# A nanobody against a Ktedonobacterales TIR domain

The starting design was a 121-residue nanobody set against a helix and the neighbouring strands of a TIR domain-containing protein from Ktedonobacterales. All structures and outcomes here are computed predictions, and none has been tested experimentally.

Target sequence: MAESPLDVFISYSHKDKVLRDGLSTALSNLQRQNIIHTWYDGDLVPGSEWQKILMHKLTTAHIILLLISADFIASDFCYSKEMGIALERHHKGEACVIPILLRPCDWKGAPFSELQIIPENNKAITKWADRDEAFTEVTNGIRKSIAEFKSRQSRS

Starting nanobody: EVQLVESGGGLVQPGGSLRLSCAASGRTFGVDIMGWFRQAPGKGRELVASINARTDATYYPDSVEGRFTISRDNAKRMVYLQMNSLRAEDTAVYYCAAVYQDPGGEPYFYWGQGTQVTVSS

Co-folded model of the target and the binder:
């Protein structure tokens, strides 16, 4: 049950690469502990090499992180059929979709808007005085989601 | 660095079956996904079956779901595609692919040379 790392797929806008890299650093302890195995879709542009395996990742990942910004919301992916597949898996308990608010933006009404967004209180990571504290809050939220997901898998 | 050799293609009647094989050699350590892609004349390559090399989780698009099965034998460094209930629209060159992705990196692909599958009445 807990012996294999969970596959984590991270979807983000290329304009947020610096913040994505900060998150990757913050997740490093989970990776070293073999709790997660992460994959990145660094480019949401149609026709990229990512598109060849996007559906595999969306249908087989256990955790799907959405890195939310105005650029992410403007992307074709945000309102795509592929996003709908991820959300359907979440509602079926097959995967856990976690929106992470990187930068302040108007995300209300987006397909993921009914999900709990991290950090708590809808405070975007870039609005925290201490960036390390913001990422620590995000990492804590991800650990909680992993624990809940593993609990659900053990009952099946 | 990884080398992939496909075999098992050929001519088959509609409703028939074929089993494709892909032998992997060279750098096989670190593969994230093994997959089968196909390319019909005038079209791009499309994924038709994939398997996560670590967990064996599989994916199939709707066009082949229930008819195609990907499997692998790690000891022999082989990946297979069992194709049943073949249709004319399955006619294509089929490619084995190994996909690598380092943490934080972009995926990259190694391709075999392809094997022709022709479904003809």
């Amino acid at each position: 049950m807990a012996e294999s790392p969970l596959d984590v797929f991270i979807s983000y806008s290329h304009k947020d690469k610096v913040l994505r890299d900060g998150l990757s650093t913050a997740l490093s302890n989970l990776q070293r502990q073999n709790i997660i195995h992460t994959w990145y879709d660094g480019d949401l542009v149609p026709g990229s090499e990512w598109q060849k395996i996007l559906m595999h990742k969306l249908t087989t990942a256990h955790i799907i992180l959405l890195l939310i910004s105005a650029d992410f919301i403007a992307s074709d992916f945000c309102y795509s059929k592929e996003m709908g597949i991820a959300l359907e898996r979440h509602h079926k308990g097959e995967a856990c979709v976690i929106p992470i608010l990187l930068r302040p933006c108007d995300w209300k009404g987006a397909p993921f808007s009914e999900l709990q967004i991290i950090p708590e209180n809808n405070k975007a990571i870039t609005k925290w005085a201490d960036r390390d504290e913001a990422f620590t809050e995000v990492t804590n939220g991800i650990r909680k989601s992993i624990a809940e997901f593993k609990s659900r898998q053990s009952r099946s | 660095e990884v080398q992939l050799v496909e075999s098992g293609g050929g001519l088959v009647q509609p409703g028939g079956s074929l089993r494709l094989s892909c032998a992997a050699s060279g750098r096989t350590f670190g593969v994230d996904i093994m997959g089968w892609f196909r390319q019909a004349p005038g079209k791009g390559r499309e994924l038709v079956a994939s398997i996560n090399a670590r967990t064996d989780a599989t994916y199939y698009p709707d066009s082949v779901e229930g008819r195609f099965t990907i499997s692998r034998d790690n000891a022999k460094r082989m990946v297979y595609l069992q194709m049943n209930s073949l249709r004319a629209e399955d006619t294509a060159v089929y490619y084995c692919a190994a996909v690598y992705q380092d943490p934080g990196g972009e995926p990259y692909f190694y391709w075999g040379q392809g094997t022709q599958v022709t479904v003809s009445s």

Numbering runs sequentially along each chain and follows no antibody scheme. The nanobody's Ile33, Phe37, Ser50, Ala57, Tyr59, Val99, Pro107 and Phe109 covered the target helix running from Glu49 to Thr60. On the strand side, its Asn52 and Arg54 met target Asp7, while its Asp32 and Gln101 lay against target Trp39. Each variant was built on the running best and compared with it.

## The tip of CDR3

With tyrosine in place of Gly105, the nanobody ranked about the same as the start. The glycine only grazed target Tyr40, and the much larger ring did no more.

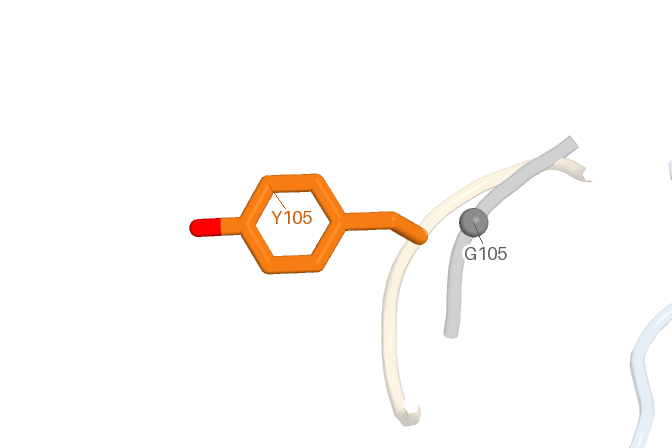
Tyrosine in place of Gly105, with old side chains gray, new ones orange and target residues blue in the close-ups, though here no target residue is near enough to draw. These views use one predicted model apiece and draw its polar contacts as dashes; a bond that most other predictions lack is treated as absent in the text.

Aspartate in place of Glu106 left the predicted stability of the complex essentially unchanged. Neither acid kept up a contact with the target, so shortening the side chain probably had little to disturb.

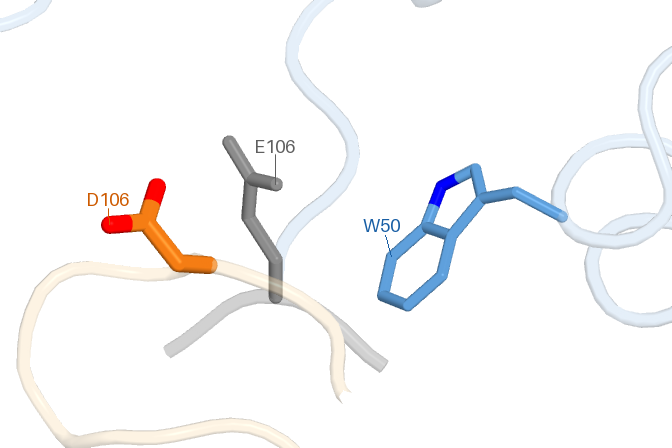
Aspartate in place of Glu106, shown with target Trp50.

Lysine in place of Gly104 also ranked level with the start. Where the glycine had brushed target Arg20 and Tyr40, the lysine made a backbone hydrogen bond to Arg20, and the binder's Gln101 gained packing against target Tyr40. These additions brought no clear benefit, and the starting design remained the running best.

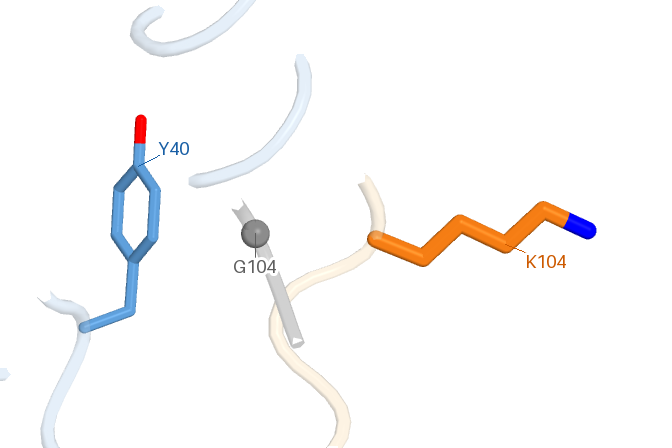
Lysine in place of Gly104, shown with target Tyr40.

## Along the helix and the adjoining strands

Phenylalanine in place of Asn52, in CDR2, was predicted to destabilize the complex severely. The asparagine had hydrogen-bonded to target Asp7, whereas the variant could not be placed reliably on the target. A bulky, nonpolar ring probably fitted poorly in this polar spot.

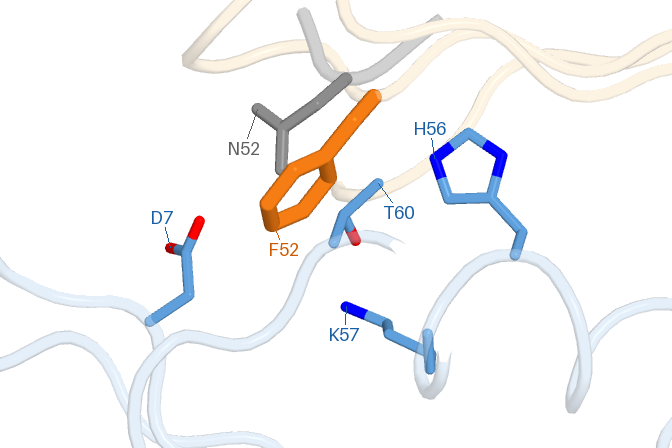
Phenylalanine in place of Asn52, with target Asp7, His56, Lys57 and Thr60.

The variant with tryptophan in place of Phe109, in CDR3, was expected to be a weaker binder. The phenylalanine rested on Glu49 and Ile53 of the target helix, and the tryptophan kept both while also reaching target Trp50. The contacts alone did not explain the loss, although the larger ring may have been harder to accommodate.

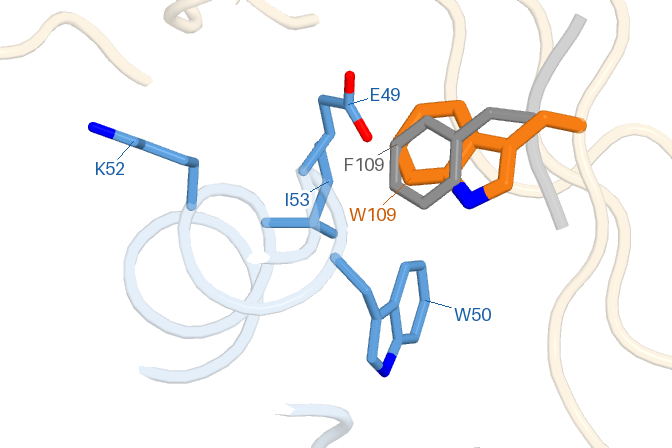
Tryptophan in place of Phe109, with target Glu49, Trp50, Lys52 and Ile53.

Lysine in place of Thr55, combined with arginine in place of Phe109, ranked far lower. No dependable binding arrangement emerged. The binder's Thr55 had only skimmed target Asp7, while its Phe109 had covered target Ile53. Putting a charge against that nonpolar surface was a plausible cost, but the effects of the two mutations could not be separated.

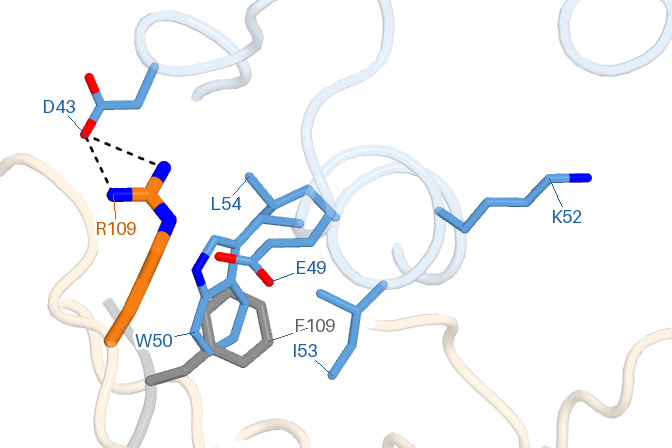
Arginine in place of Phe109, with nearby target residues including Glu49, Trp50 and Ile53.

Valine in place of Asp32, together with threonine in place of Arg54, gave what was expected to be a much weaker binder. In CDR1, Asp32 had lain against target Trp39 and formed a salt bridge with target Lys57. In CDR2, Arg54 had paired with target Asp7, rested on His37 and hydrogen-bonded to the backbone of Pro5. Neither replacement could form a salt bridge, which may explain why the variant's position on the target became uncertain. The starting design still stood.

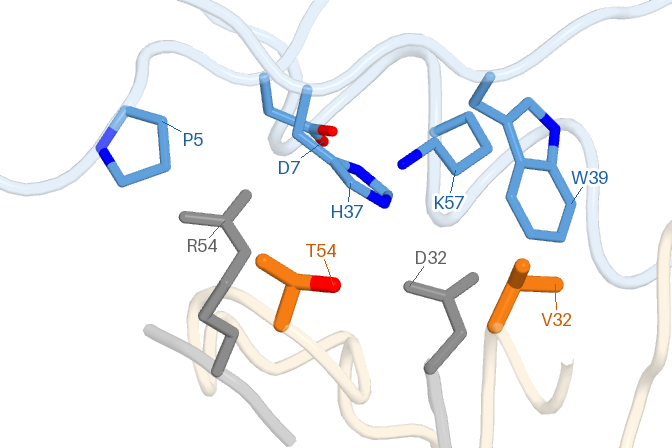
Threonine in place of Arg54 and valine in place of Asp32, with target Pro5, Asp7, His37, Trp39 and Lys57.

## CDR3 and the target's aromatic residues

Isoleucine in place of Pro107 was predicted to stabilize the complex, and this variant became the running best. The proline had sat on target Trp50 and Ile53; the isoleucine instead spanned target Trp39 and Trp50. The binder's Gln101 gained packing against target Tyr40, while its Tyr59 lost touch with target Thr59. A branched hydrocarbon suits the faces of tryptophan rings, and removing proline's backbone constraint may also have let the loop settle differently.

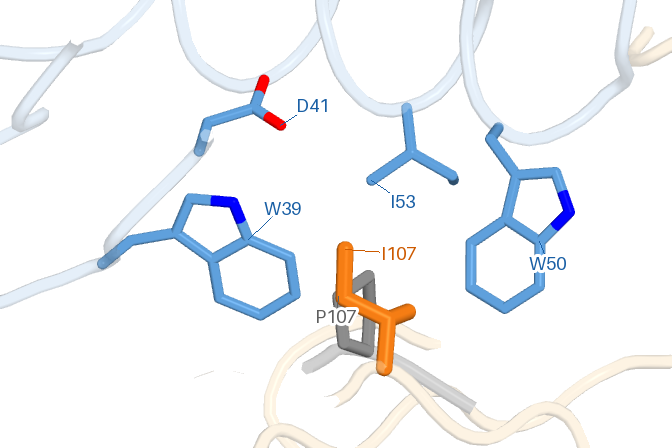
Isoleucine in place of Pro107, with target Trp39, Asp41, Trp50 and Ile53.

Isoleucine in place of Gln101 ranked far below the new running best. The glutamine had lain along target Trp39 and Tyr40 and hydrogen-bonded to the backbone of Tyr40. Isoleucine offered no polar side-chain group for that strand, a likely reason why the variant found no convincing placement.

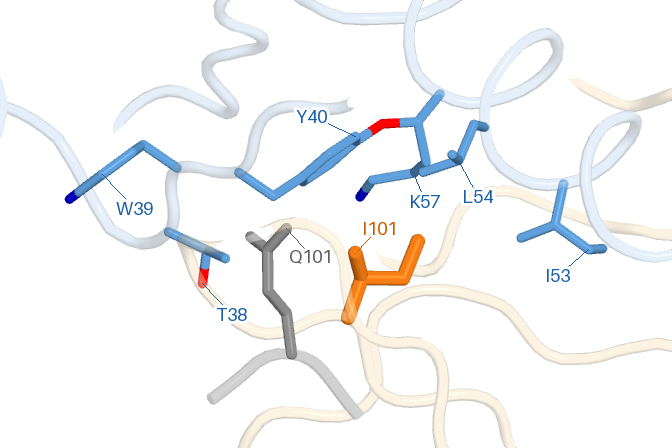
Isoleucine in place of Gln101, with nearby target residues including Trp39, Tyr40 and Lys57.

Tyrosine in place of Gly105, now alongside Ile107, ranked higher and was carried forward. The glycine had scarcely reached target Arg20, but the tyrosine packed against target Arg20 and Tyr40 and hydrogen-bonded to Ser24. The binder's Gly104 gave up a backbone hydrogen bond to target Arg20. Since the same mutation had been neutral with Pro107, the isoleucine probably positioned the loop so that the ring and its hydroxyl could engage.

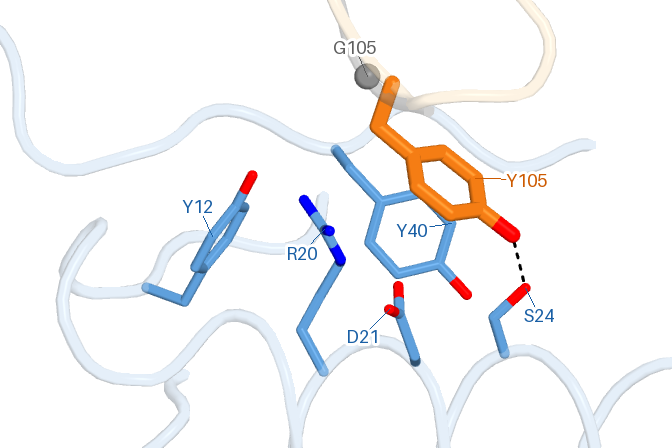
Tyrosine in place of Gly105, with target Tyr12, Arg20, Asp21, Ser24 and Tyr40.

Isoleucine in place of Glu106 was predicted to destabilize the complex. A glancing contact with target Lys17 gave way to an equally faint one with target Asp43. Elsewhere, the binder's Asn52 regained its hydrogen bond to target Asp7, and its Arg54 lost one to target His37. These shifts offered no clear explanation, though the earlier tolerance of aspartate suggested that this largely exposed position preferred a polar side chain.

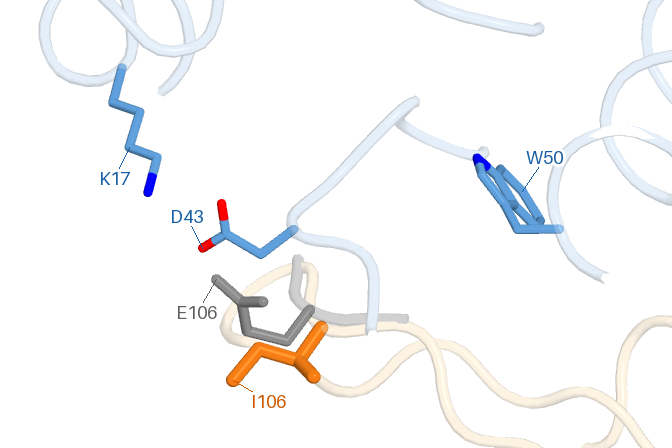
Isoleucine in place of Glu106, with target Lys17, Asp43 and Trp50.

Tyrosine in place of Asp32, with glycine in place of Tyr105, ranked much lower. The variant had no reliable placement, and it lacked both the acid that paired with target Lys57 and the ring that lay on target Arg20 and Tyr40. The earlier design with Ile107 and Gly105 had docked well and differed only at position 32. That pointed to the new tyrosine, probably through its bulk or lack of charge.

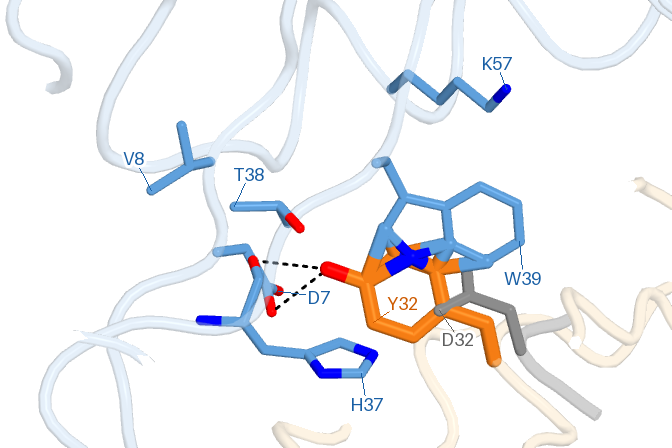
Tyrosine in place of Asp32, with nearby target residues including Asp7, His37, Trp39 and Lys57.

Glutamate in place of Gly104, paired with asparagine in place of Tyr105, was expected to make a weaker binder. The glutamate found no lasting partner, where the glycine had grazed target Arg20. The asparagine still touched target Arg20 and Tyr40 but missed the hydrogen bond to Ser24. Its shorter reach may have mattered, though either mutation could have contributed. The running best kept Gly104 and Tyr105.

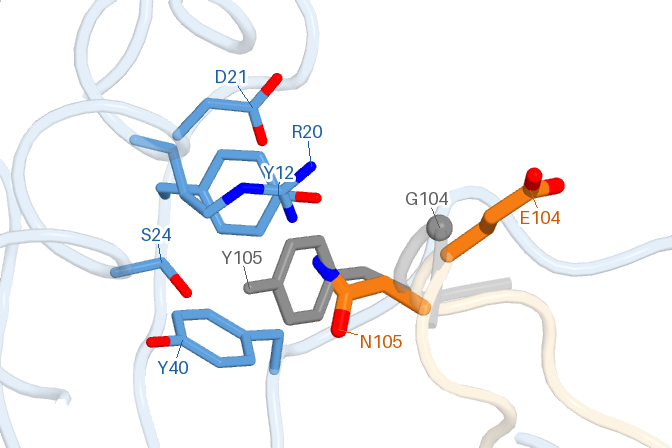
Asparagine in place of Tyr105 and glutamate in place of Gly104, with target Tyr12, Arg20, Asp21, Ser24 and Tyr40.

## CDR1 and CDR2 around target Asp7 and His56

Valine in place of Ile51 made no appreciable difference to the ranking and was not kept. Both side chains lay at the margin of target His56, so the missing carbon probably contributed little to the interface.

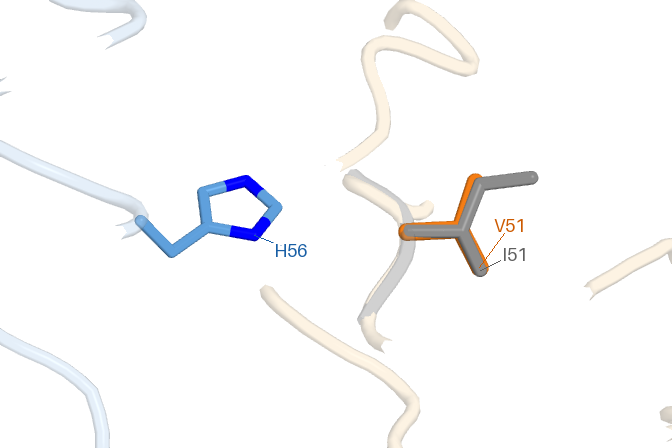
Valine in place of Ile51, shown with target His56.

With glutamine in place of Arg54, the design ranked lower. The glutamine still rested on target His37, but the arginine's hydrogen bond to it and salt bridge to target Asp7 were gone. New hydrogen bonds from the binder's Asp32 to target His37 and from its Asn52 to target Asp7 apparently did not compensate, suggesting that the positive charge mattered.

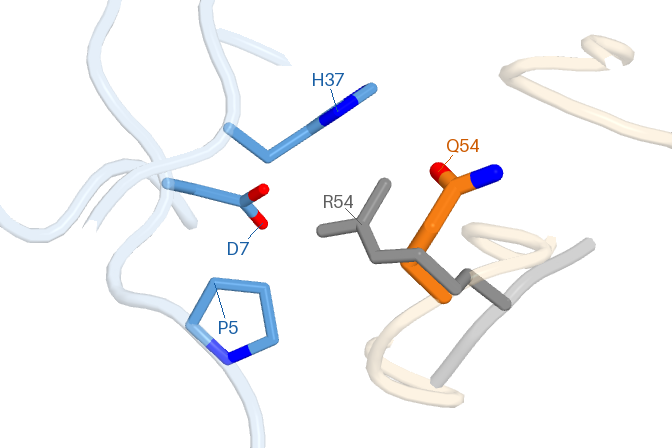
Glutamine in place of Arg54, with target Pro5, Asp7 and His37.

Glutamate in place of Asp32, along with threonine in place of Asn52, was predicted to stabilize the complex, and both were kept. The longer acid preserved the contact with target Trp39 and the salt bridge to Lys57, while adding packing against Lys57 and a hydrogen bond to His37. The threonine hydrogen-bonded to target His56, whereas the asparagine had by then only brushed His56 and Asp7. These gains seemed to outweigh the glutamate's closeness to the like-charged target Asp7 and the loss of the hydrogen bond from the binder's Arg54 to target His37. Neither mutation was tested alone, so the credit belonged to the pair.

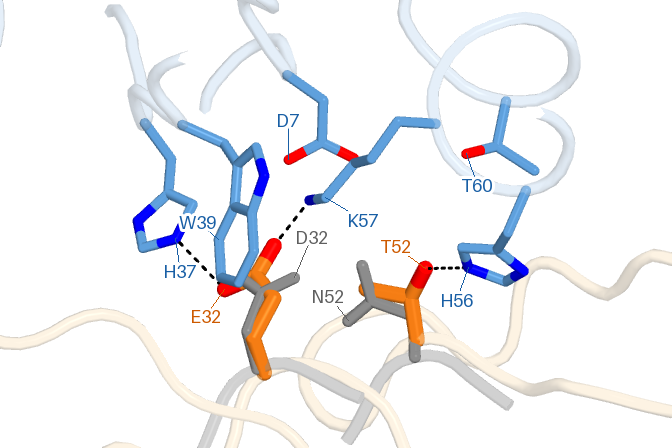
Glutamate in place of Asp32 and threonine in place of Asn52, with target Asp7, His37, Trp39, His56, Lys57 and Thr60.

## The interface as a whole

That variant was the best overall, carrying Glu32, Thr52, Tyr105 and Ile107. It ranked far higher than the start, and its interface was predicted with confidence.

Final nanobody: EVQLVESGGGLVQPGGSLRLSCAASGRTFGVEIMGWFRQAPGKGRELVASITARTDATYYPDSVEGRFTISRDNAKRMVYLQMNSLRAEDTAVYYCAAVYQDPGYEIYFYWGQGTQVTVSS

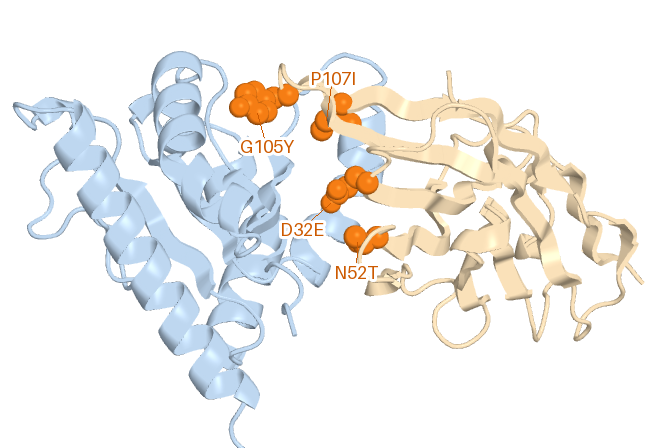
The whole final complex, with the target pale blue, the nanobody pale orange and the side chains that differ from the start as orange spheres.

The predictions favored a binder with complementary charges and well-fitted packing. They called for an acid at binder position 32 facing target Lys57, arginine at 54 facing target Asp7, and a small polar side chain at 52 near target His56. In CDR3 they favored glutamine at 101 for the backbone of target Tyr40, isoleucine at 107 across target Trp39 and Trp50, and phenylalanine at 109 on the helix. Tyrosine at 105, reaching target Arg20 and Ser24, helped only once Ile107 was present. The binder's Ile33, Phe37, Ser50, Ala57 and Tyr59 also covered the helix, but were never varied.

The changes to avoid, by the same predictions, were aromatic rings at binder positions 32 and 52, loss of the charge at 54, isoleucine at 101 or 106, and tryptophan at 109.